A nanobody against a Jiangella cupin domain protein

The surface this nanobody covers on the cupin domain protein from Jiangella is a patch of beta strands and adjoining loops, with a short acidic helix along one side. The structures and binding effects described here are all inferred by computation, and none has been observed.

The target sequence, which may be one domain of the protein, is: MRIQRRGEQAITAPQVHDGPGELTIDRYFPGVSRLPVSVHVWEFPPGAGEGPHTHDEDDSLAELYLVVRGSVRVTSGDETAELHEGDALYAAPGEEHGVLNHTDRPATLVLVWGPPAVTAPGSPTR

The starting nanobody is: QVQLVESGGGLVQAEGSLRLSCLVSGDSFGLVKMGWYRQAPGKQREFVARIFLFSNAKYADSVRGRFTISKDNSKKTLYLQMGSLQPEDTAVYYCRLLDVYTYWGQGTQVTVSS

Computed backbone of the complex, before any changes:
């Protein structure tokens, strides 16, 4: 059994994808986990954000953002939505996305990201 | 900050082999998507190979079966083993690291003579 305590491996990340402010990012079991994804917890102070960006440089990453505290505004192309506790954003490979804490309260998001799952070639149905 | 330093390039004869290395300094090694890209004169930078965590290696079709990507977490080093090299493999080879940010190395020249 391996345990990581909250904040133990937190780093400070300014201007993530040219976004405003400074995020706190806690990376979970880096270099240890055998899961096919990376798991982070991102803390968004008021007004901080991750700028709109894509992972389309021959990239096949998908990202899930789950709001666990506070609220954020998310963008994807021309679309905008507000997410609250329990809401999530799924960013498919090649989709532009950005996240902003537009509120005056801290927000906490769980990020899970990695390559999209491979569809088995022998699947019997379509 | 994260810094990437490539090495192992040089001049090699066709059908020869080289091993490129990318030394990672900073806090991000071991989490992330790492890869190799190349740019021939007058061409756009193109994907060569990538590895995500321990098990998700992917290769460009032009190098599949000839190149092998690997990493050594204890040495904080990404490798590209290049075999059966051809003149078409001549390029500057770049190491890439994706974590919170995308990082690129300065590049190392590989020249394959016929």
């Amino acid at each position: 059994m391996r345990i990581q305590r909250r904040g133990e491996q937190a780093i400070t990340a300014p201007q993530v994808h040219d976004g405003p402010g400074e995020l706190t990012i806690d990376r979970y079991f880096p270099g240890v986990s055998r899961l096919p994804v990376s798991v982070h917890v991102w803390e968004f102070p008021p007004g901080a954000g991750e700028g709109p960006h894509t992972h389309d440089e021959d990239d096949s990453l998908a990202e899930l953002y789950l709001v666990v505290r506070g609220s954020v505004r998310v963008t994807s192309g021309d679309e905008t939505a507000e997410l609250h506790e329990g809401d999530a954003l799924y960013a498919a490979p090649g989709e532009e996305h950005g996240v902003l804490n537009h509120t005056d309260r801290p927000a906490t998001l769980v990020l899970v990201w990695g390559p999209p799952a491979v569809t088995a070639p022998g699947s019997p149905t379509r | 900050q994260v810094q990437l330093v490539e090495s192992g390039g040089g001049l090699v004869q066709a059908e020869g082999s080289l091993r490129l290395s990318c030394l990672v300094s900073g806090d991000s090694f071991g989490l992330v998507k790492m890869g190799w890209y190349r740019q021939a004169p007058g061409k756009q930078r193109e994907f060569v190979a990538r590895i995500f965590l321990f098990s998700n290696a992917k290769y460009a079709d032009s190098v599949r079966g000839r190149f092998t990507i690997s990493k050594d977490n204890s040495k904080k080093t990404l490798y590209l083993q290049m075999g059966s090299l051809q003149p078409e493999d001549t390029a500057v080879y770049y190491c890439r690291l994706l974590d919170v940010y995308t990082y690129w190395g300065q590049g190392t020249q590989v020249t394959v003579s016929s």

Residues are numbered sequentially along each chain, without an antibody numbering scheme. Every replacement is in the nanobody, and each trial is compared with the best design so far, called the reference.

The first trial, L98R in CDR3, is predicted to bind about as well as the reference. The leucine lies against the target's L61 and W113, whereas arginine hydrogen-bonds to its H55 and forms a salt bridge with D59. Polar gains seem to offset hydrophobic losses, and the leucine stays.

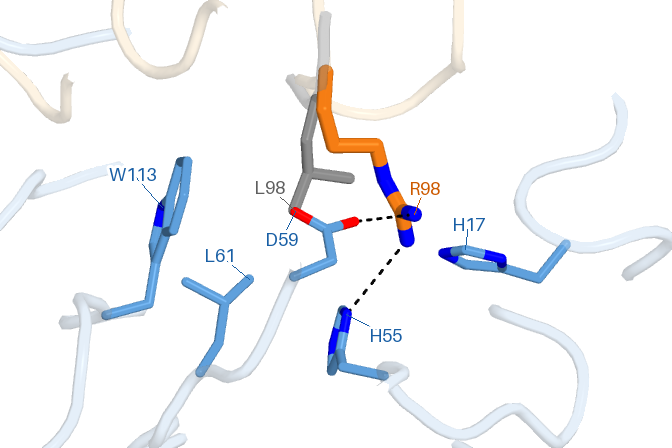
L98R beside target H55, D59, L61 and W113, with the old side chain gray, the new one orange and target residues blue. Dashes in these pictures mark polar contacts in a single prediction; the discussion ignores those that don't recur across predictions.

With Y101F, also in CDR3, predicted binding suffers. The tyrosine rests on the target's A13 and V16 and hydrogen-bonds to the backbone of P14. The variant cannot be placed reliably, but since only a hydroxyl is removed, that group probably helps anchor the loop.

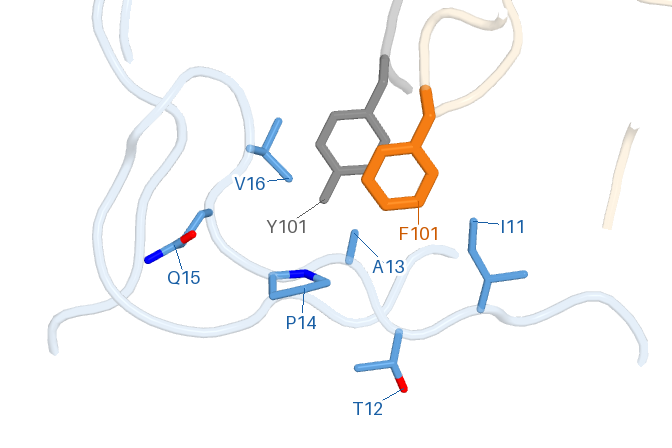
Y101F with target A13, P14 and V16.

Next comes F52W+L53Q+R96P, and modelled binding worsens. In CDR2, F52 sits against the target's V37, W113, G114 and P115, and L53 against P36 and V37, while R96 in CDR3 pairs with target D59. Added bulk, added polarity or the lost charge could each be responsible, and the modelled complex is too uncertain to say more.

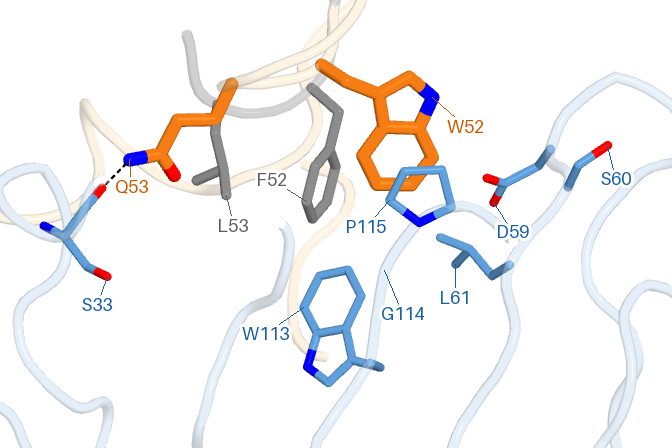
F52W and L53Q near target L61, W113, G114 and P115.

Against the reference, K33R+F54Y+V100S is predicted to be weaker. K33 in CDR1 forms a salt bridge with the target's D59 and touches L61. In CDR2, F54 leans on target R34, and in CDR3, V100 meets target V16 and I25. Serine would give up that hydrophobic fit, though no dependable geometry emerges and the three effects cannot be separated.

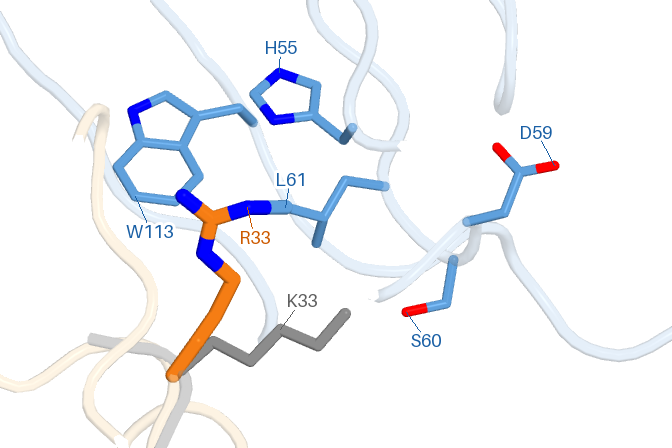
K33R near target D59, L61 and W113.

When S28N+F52L+L98P+D99S is introduced, the computed complex is weaker and its arrangement unclear. S28 in CDR1 only grazes the target's R27, as D99 in CDR3 grazes R27, H40 and W113. F52 and L98 both contact target W113, so trimming them may weaken the hydrophobic center, and proline could also distort CDR3.

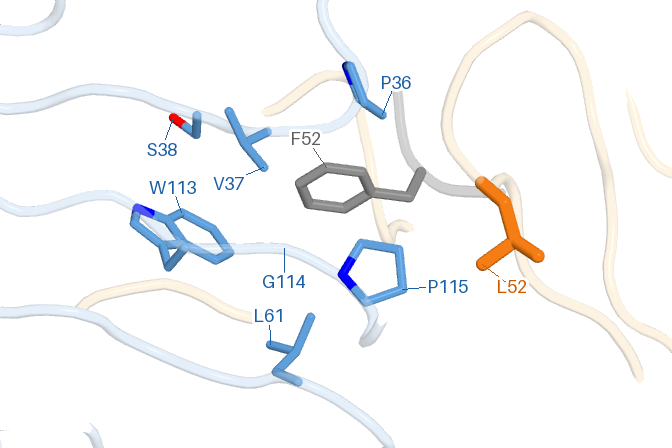
F52L, laid onto the earlier design's pose, with target V37, W113, G114 and P115.

For F52L+V100E+Y101M, the prediction is a decline, again with no trustworthy placement. The set removes the ring beside the target's W113, puts a charge where valine meets its V16 and I25, and drops the tyrosine that bonds to its P14. Any of these could be costly.

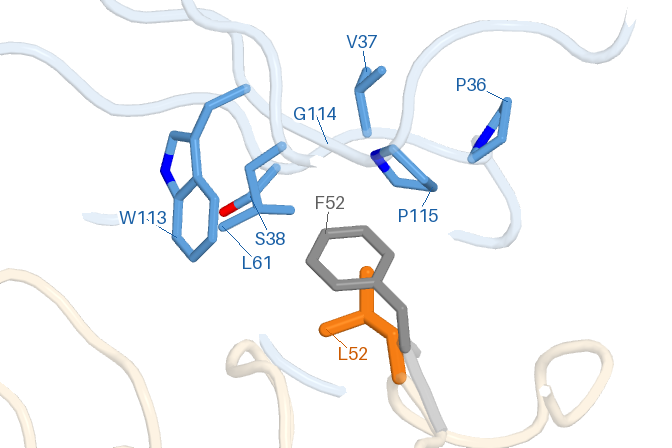
F52L from this set, overlaid on the earlier pose, near target V37, W113 and P115.

With L53F, predicted binding is essentially unaffected. Phenylalanine keeps the leucine's contacts with the target's P36 and V37 and adds P115, but elsewhere the nanobody's D27, L31 and F47 lose contacts. There appears to be room for a ring without any net benefit, and the starting design remains the reference.

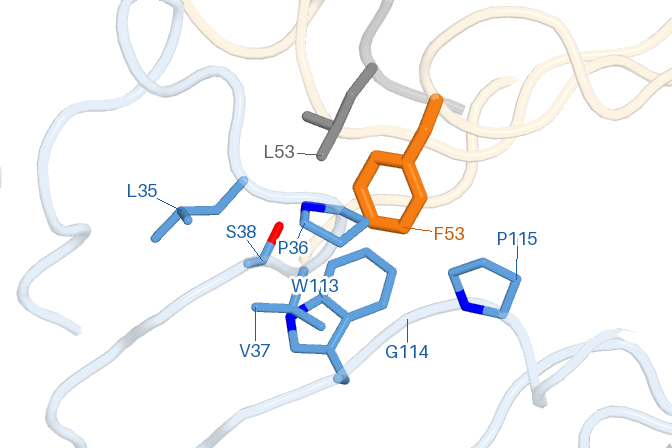
L53F with target P36, V37 and P115.

The next replacement is D99N, and computed binding worsens. The aspartate only brushes the target's R27, H40 and W113, and the variant's position is unresolved. Asparagine is nearly the same size but neutral, which suggests that negative charge near the target's arginine matters even without close contact.

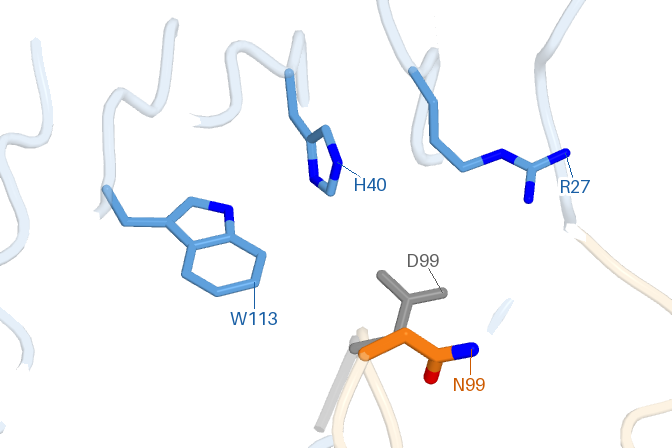
D99N with target R27, H40 and W113.

Compared with the reference, L98Y is predicted to be stronger. Tyrosine keeps the leucine's contacts with the target's L61 and W113, extends to H17 and H55, and hydrogen-bonds to H17. Unlike arginine, it seems to reach the histidines without sacrificing the hydrophobic contacts. CDR1 also shifts, with F29 now against target R27. L98Y is carried into the new reference.

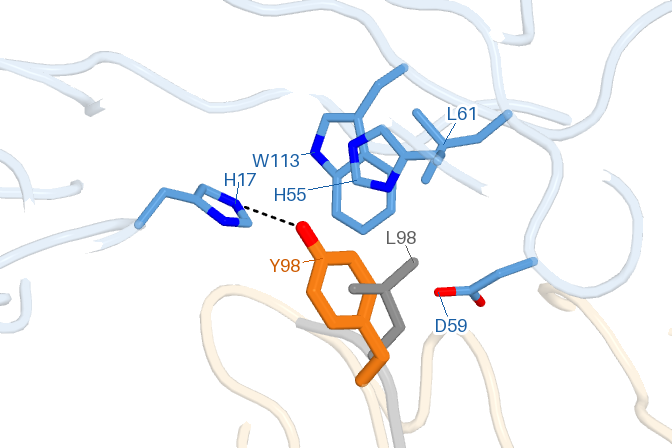
L98Y among target H17, H55, L61 and W113.

When F52S is introduced, the modelled complex is much weaker. In this reference the ring nestles against the target's L61, W113, G114 and P115, a largely nonpolar surface that a small polar serine could hardly cover. The variant has no reliable structure, but this single replacement points to F52 as an anchor.

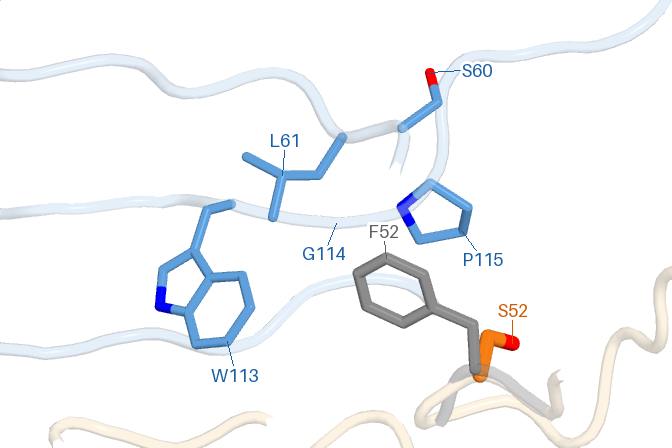
F52S, laid onto the earlier pose, with target L61, W113, G114 and P115.

For V100Y, the prediction is a steep decline. Valine fits against the target's V16 and I25, and tyrosine may simply be too large there, although the model settles on no clear arrangement. Together with the serine and glutamate sets, this suggests a site for a compact nonpolar side chain.

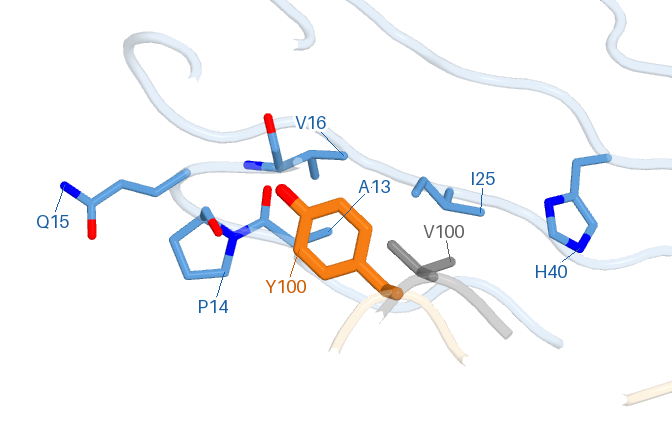
V100Y, overlaid on the earlier pose, near target V16, I25 and H40.

With F29W+F52E+L53I+D99Q, predicted binding suffers badly, and the variant cannot be positioned with confidence. F29 had lain against the target's I11, R27 and P30, and L53 against its P36 and V37. Losing both the F52 ring and the D99 charge repeats two unfavorable themes, so little can be concluded about tryptophan or isoleucine.

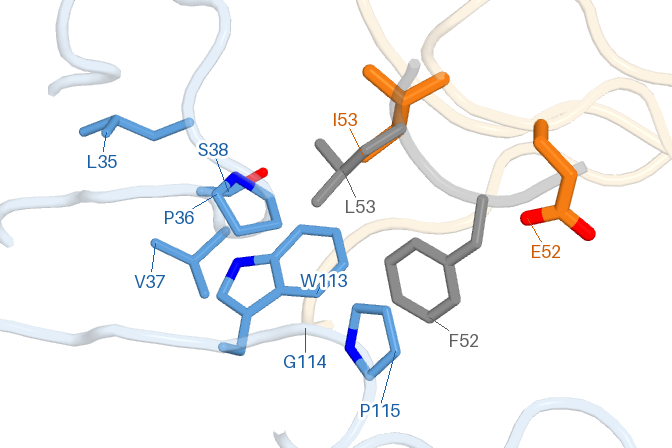
F52E and L53I near target P36, V37, W113 and P115.

Next is Y101L, and modelled binding worsens. The tyrosine touches the target's A13 and bonds to the P14 backbone. The new contacts are uncertain, but leucine, like phenylalanine and methionine, lacks the hydroxyl, so hydrophobicity alone seems insufficient here.

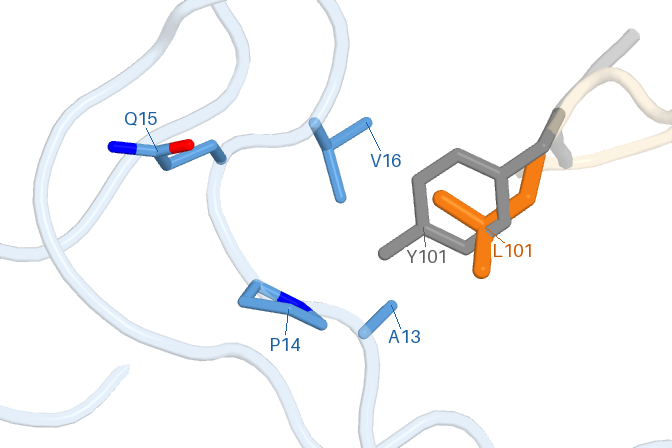
Y101L with target A13, P14 and V16.

Against the reference, L31S in CDR1 is predicted to be stronger. Neither side chain holds a steady contact with the target here. Elsewhere the contacts shuffle, with K33 gaining target L61, R50 gaining P115 and F52 trading L61 for V37, while others are lost. They offer no clear explanation for the gain. L31S joins L98Y in the reference.

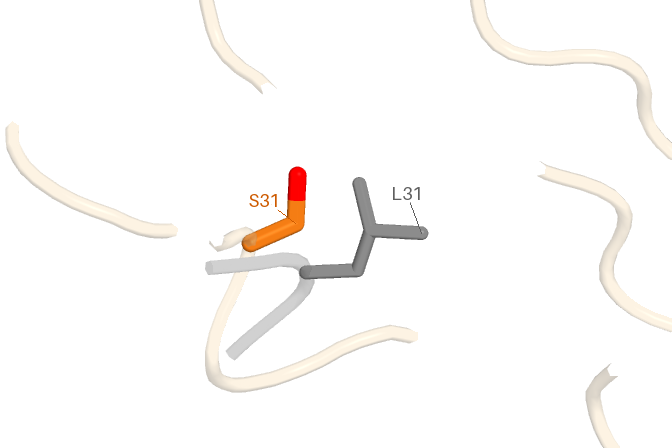
L31S, with no target residue close enough to be drawn.

When R50T is introduced in CDR2, the computed complex is weaker. Arginine forms a salt bridge with the target's D59 and lies against P115, whereas threonine makes no lasting contact. The nanobody's K58 also loses its hydrogen bond to the backbone of target D58. The acidic helix appears to favor a long, positive side chain here.

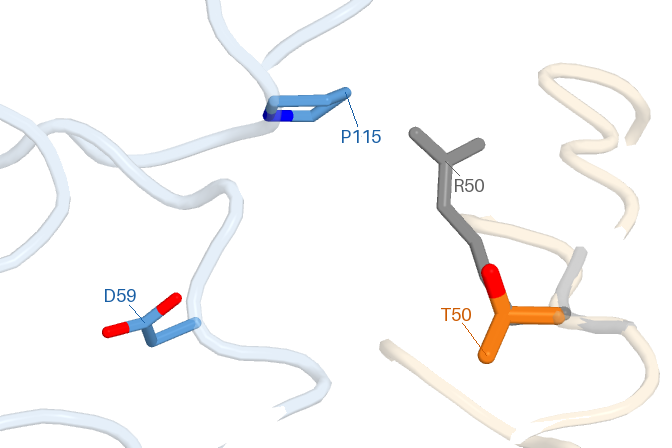
R50T with target D59 and P115.

For D27Q+K33I+F54E, the prediction is an improvement. Q27 in CDR1 just reaches the target's R27, where the aspartate had no stable contact. I33 gives up the lysine's bonds to target D59 but lies against L61 and P115. E54 loses the ring's contacts with target G31, V32 and R34 and makes no steady ones. Meanwhile S28 meets target P30, and S31 makes a backbone hydrogen bond to target S38. Better nonpolar packing at position 33 is plausible, but no replacement is isolated. All three are carried forward.

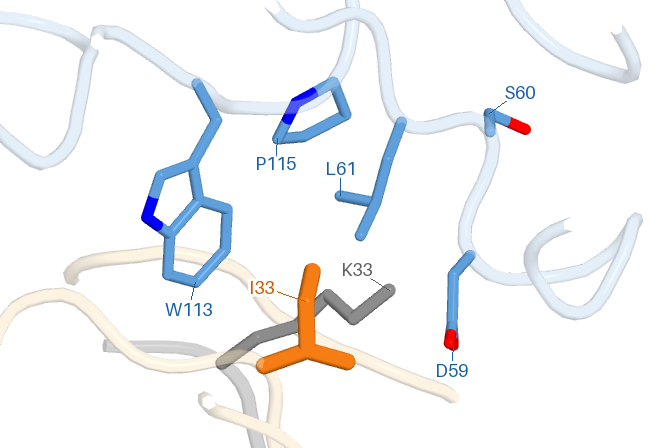
K33I with target D59, L61 and P115.

With L53G+S55T+A57I+D99E, predicted binding improves. Glycine gives up the leucine's contact with the target's P36, and CDR2 positions 55 and 57 have no steady target contact before or after. E99 keeps the salt bridge that D99 makes with target R27 in the reference, adds a hydrogen bond to H40 and lies against W113. The nanobody's N56 also bonds to the backbone of target P115. Glutamate's longer reach with the same charge is an attractive explanation, though it is not tested alone. All four are kept.

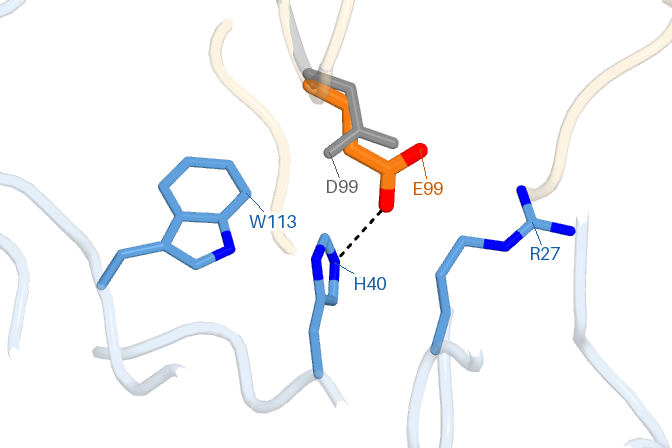
D99E with target R27, H40 and W113.

This design is the best of the run, with a confidently modelled interface and much stronger predicted binding than the start. It carries D27Q+L31S+K33I+L53G+F54E+S55T+A57I+L98Y+D99E, and its sequence is: QVQLVESGGGLVQAEGSLRLSCLVSGQSFGSVIMGWYRQAPGKQREFVARIFGETNIKYADSVRGRFTISKDNSKKTLYLQMGSLQPEDTAVYYCRLYEVYTYWGQGTQVTVSS

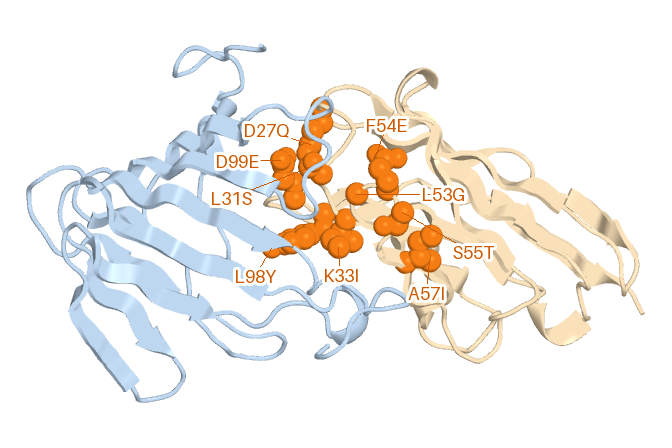
The whole final complex, with the target pale blue, the nanobody pale orange and side chains that differ from the start as orange spheres.

The predictions favor a nonpolar center with matched charges around it. The nanobody's F52 covers the target's V37 and W113 to P115, with I33 alongside on L61 and P115. In CDR3, they favor tyrosine at 98 for the target's H17, H55 and L61, an acid at 99 for its R27 and H40, compact valine at 100 for its V16 and I25, and tyrosine at 101 for its P14 backbone. The nanobody's R50, K58 and R96 face the target's acidic D56, D58 and D59, and in the final model E54 pairs with target R34. Position 53 looks permissive. The changes to avoid, on these predictions, are losing the ring at 52, shortening R50, neutralizing 99, putting a bulky ring at 100 and removing the hydroxyl at 101.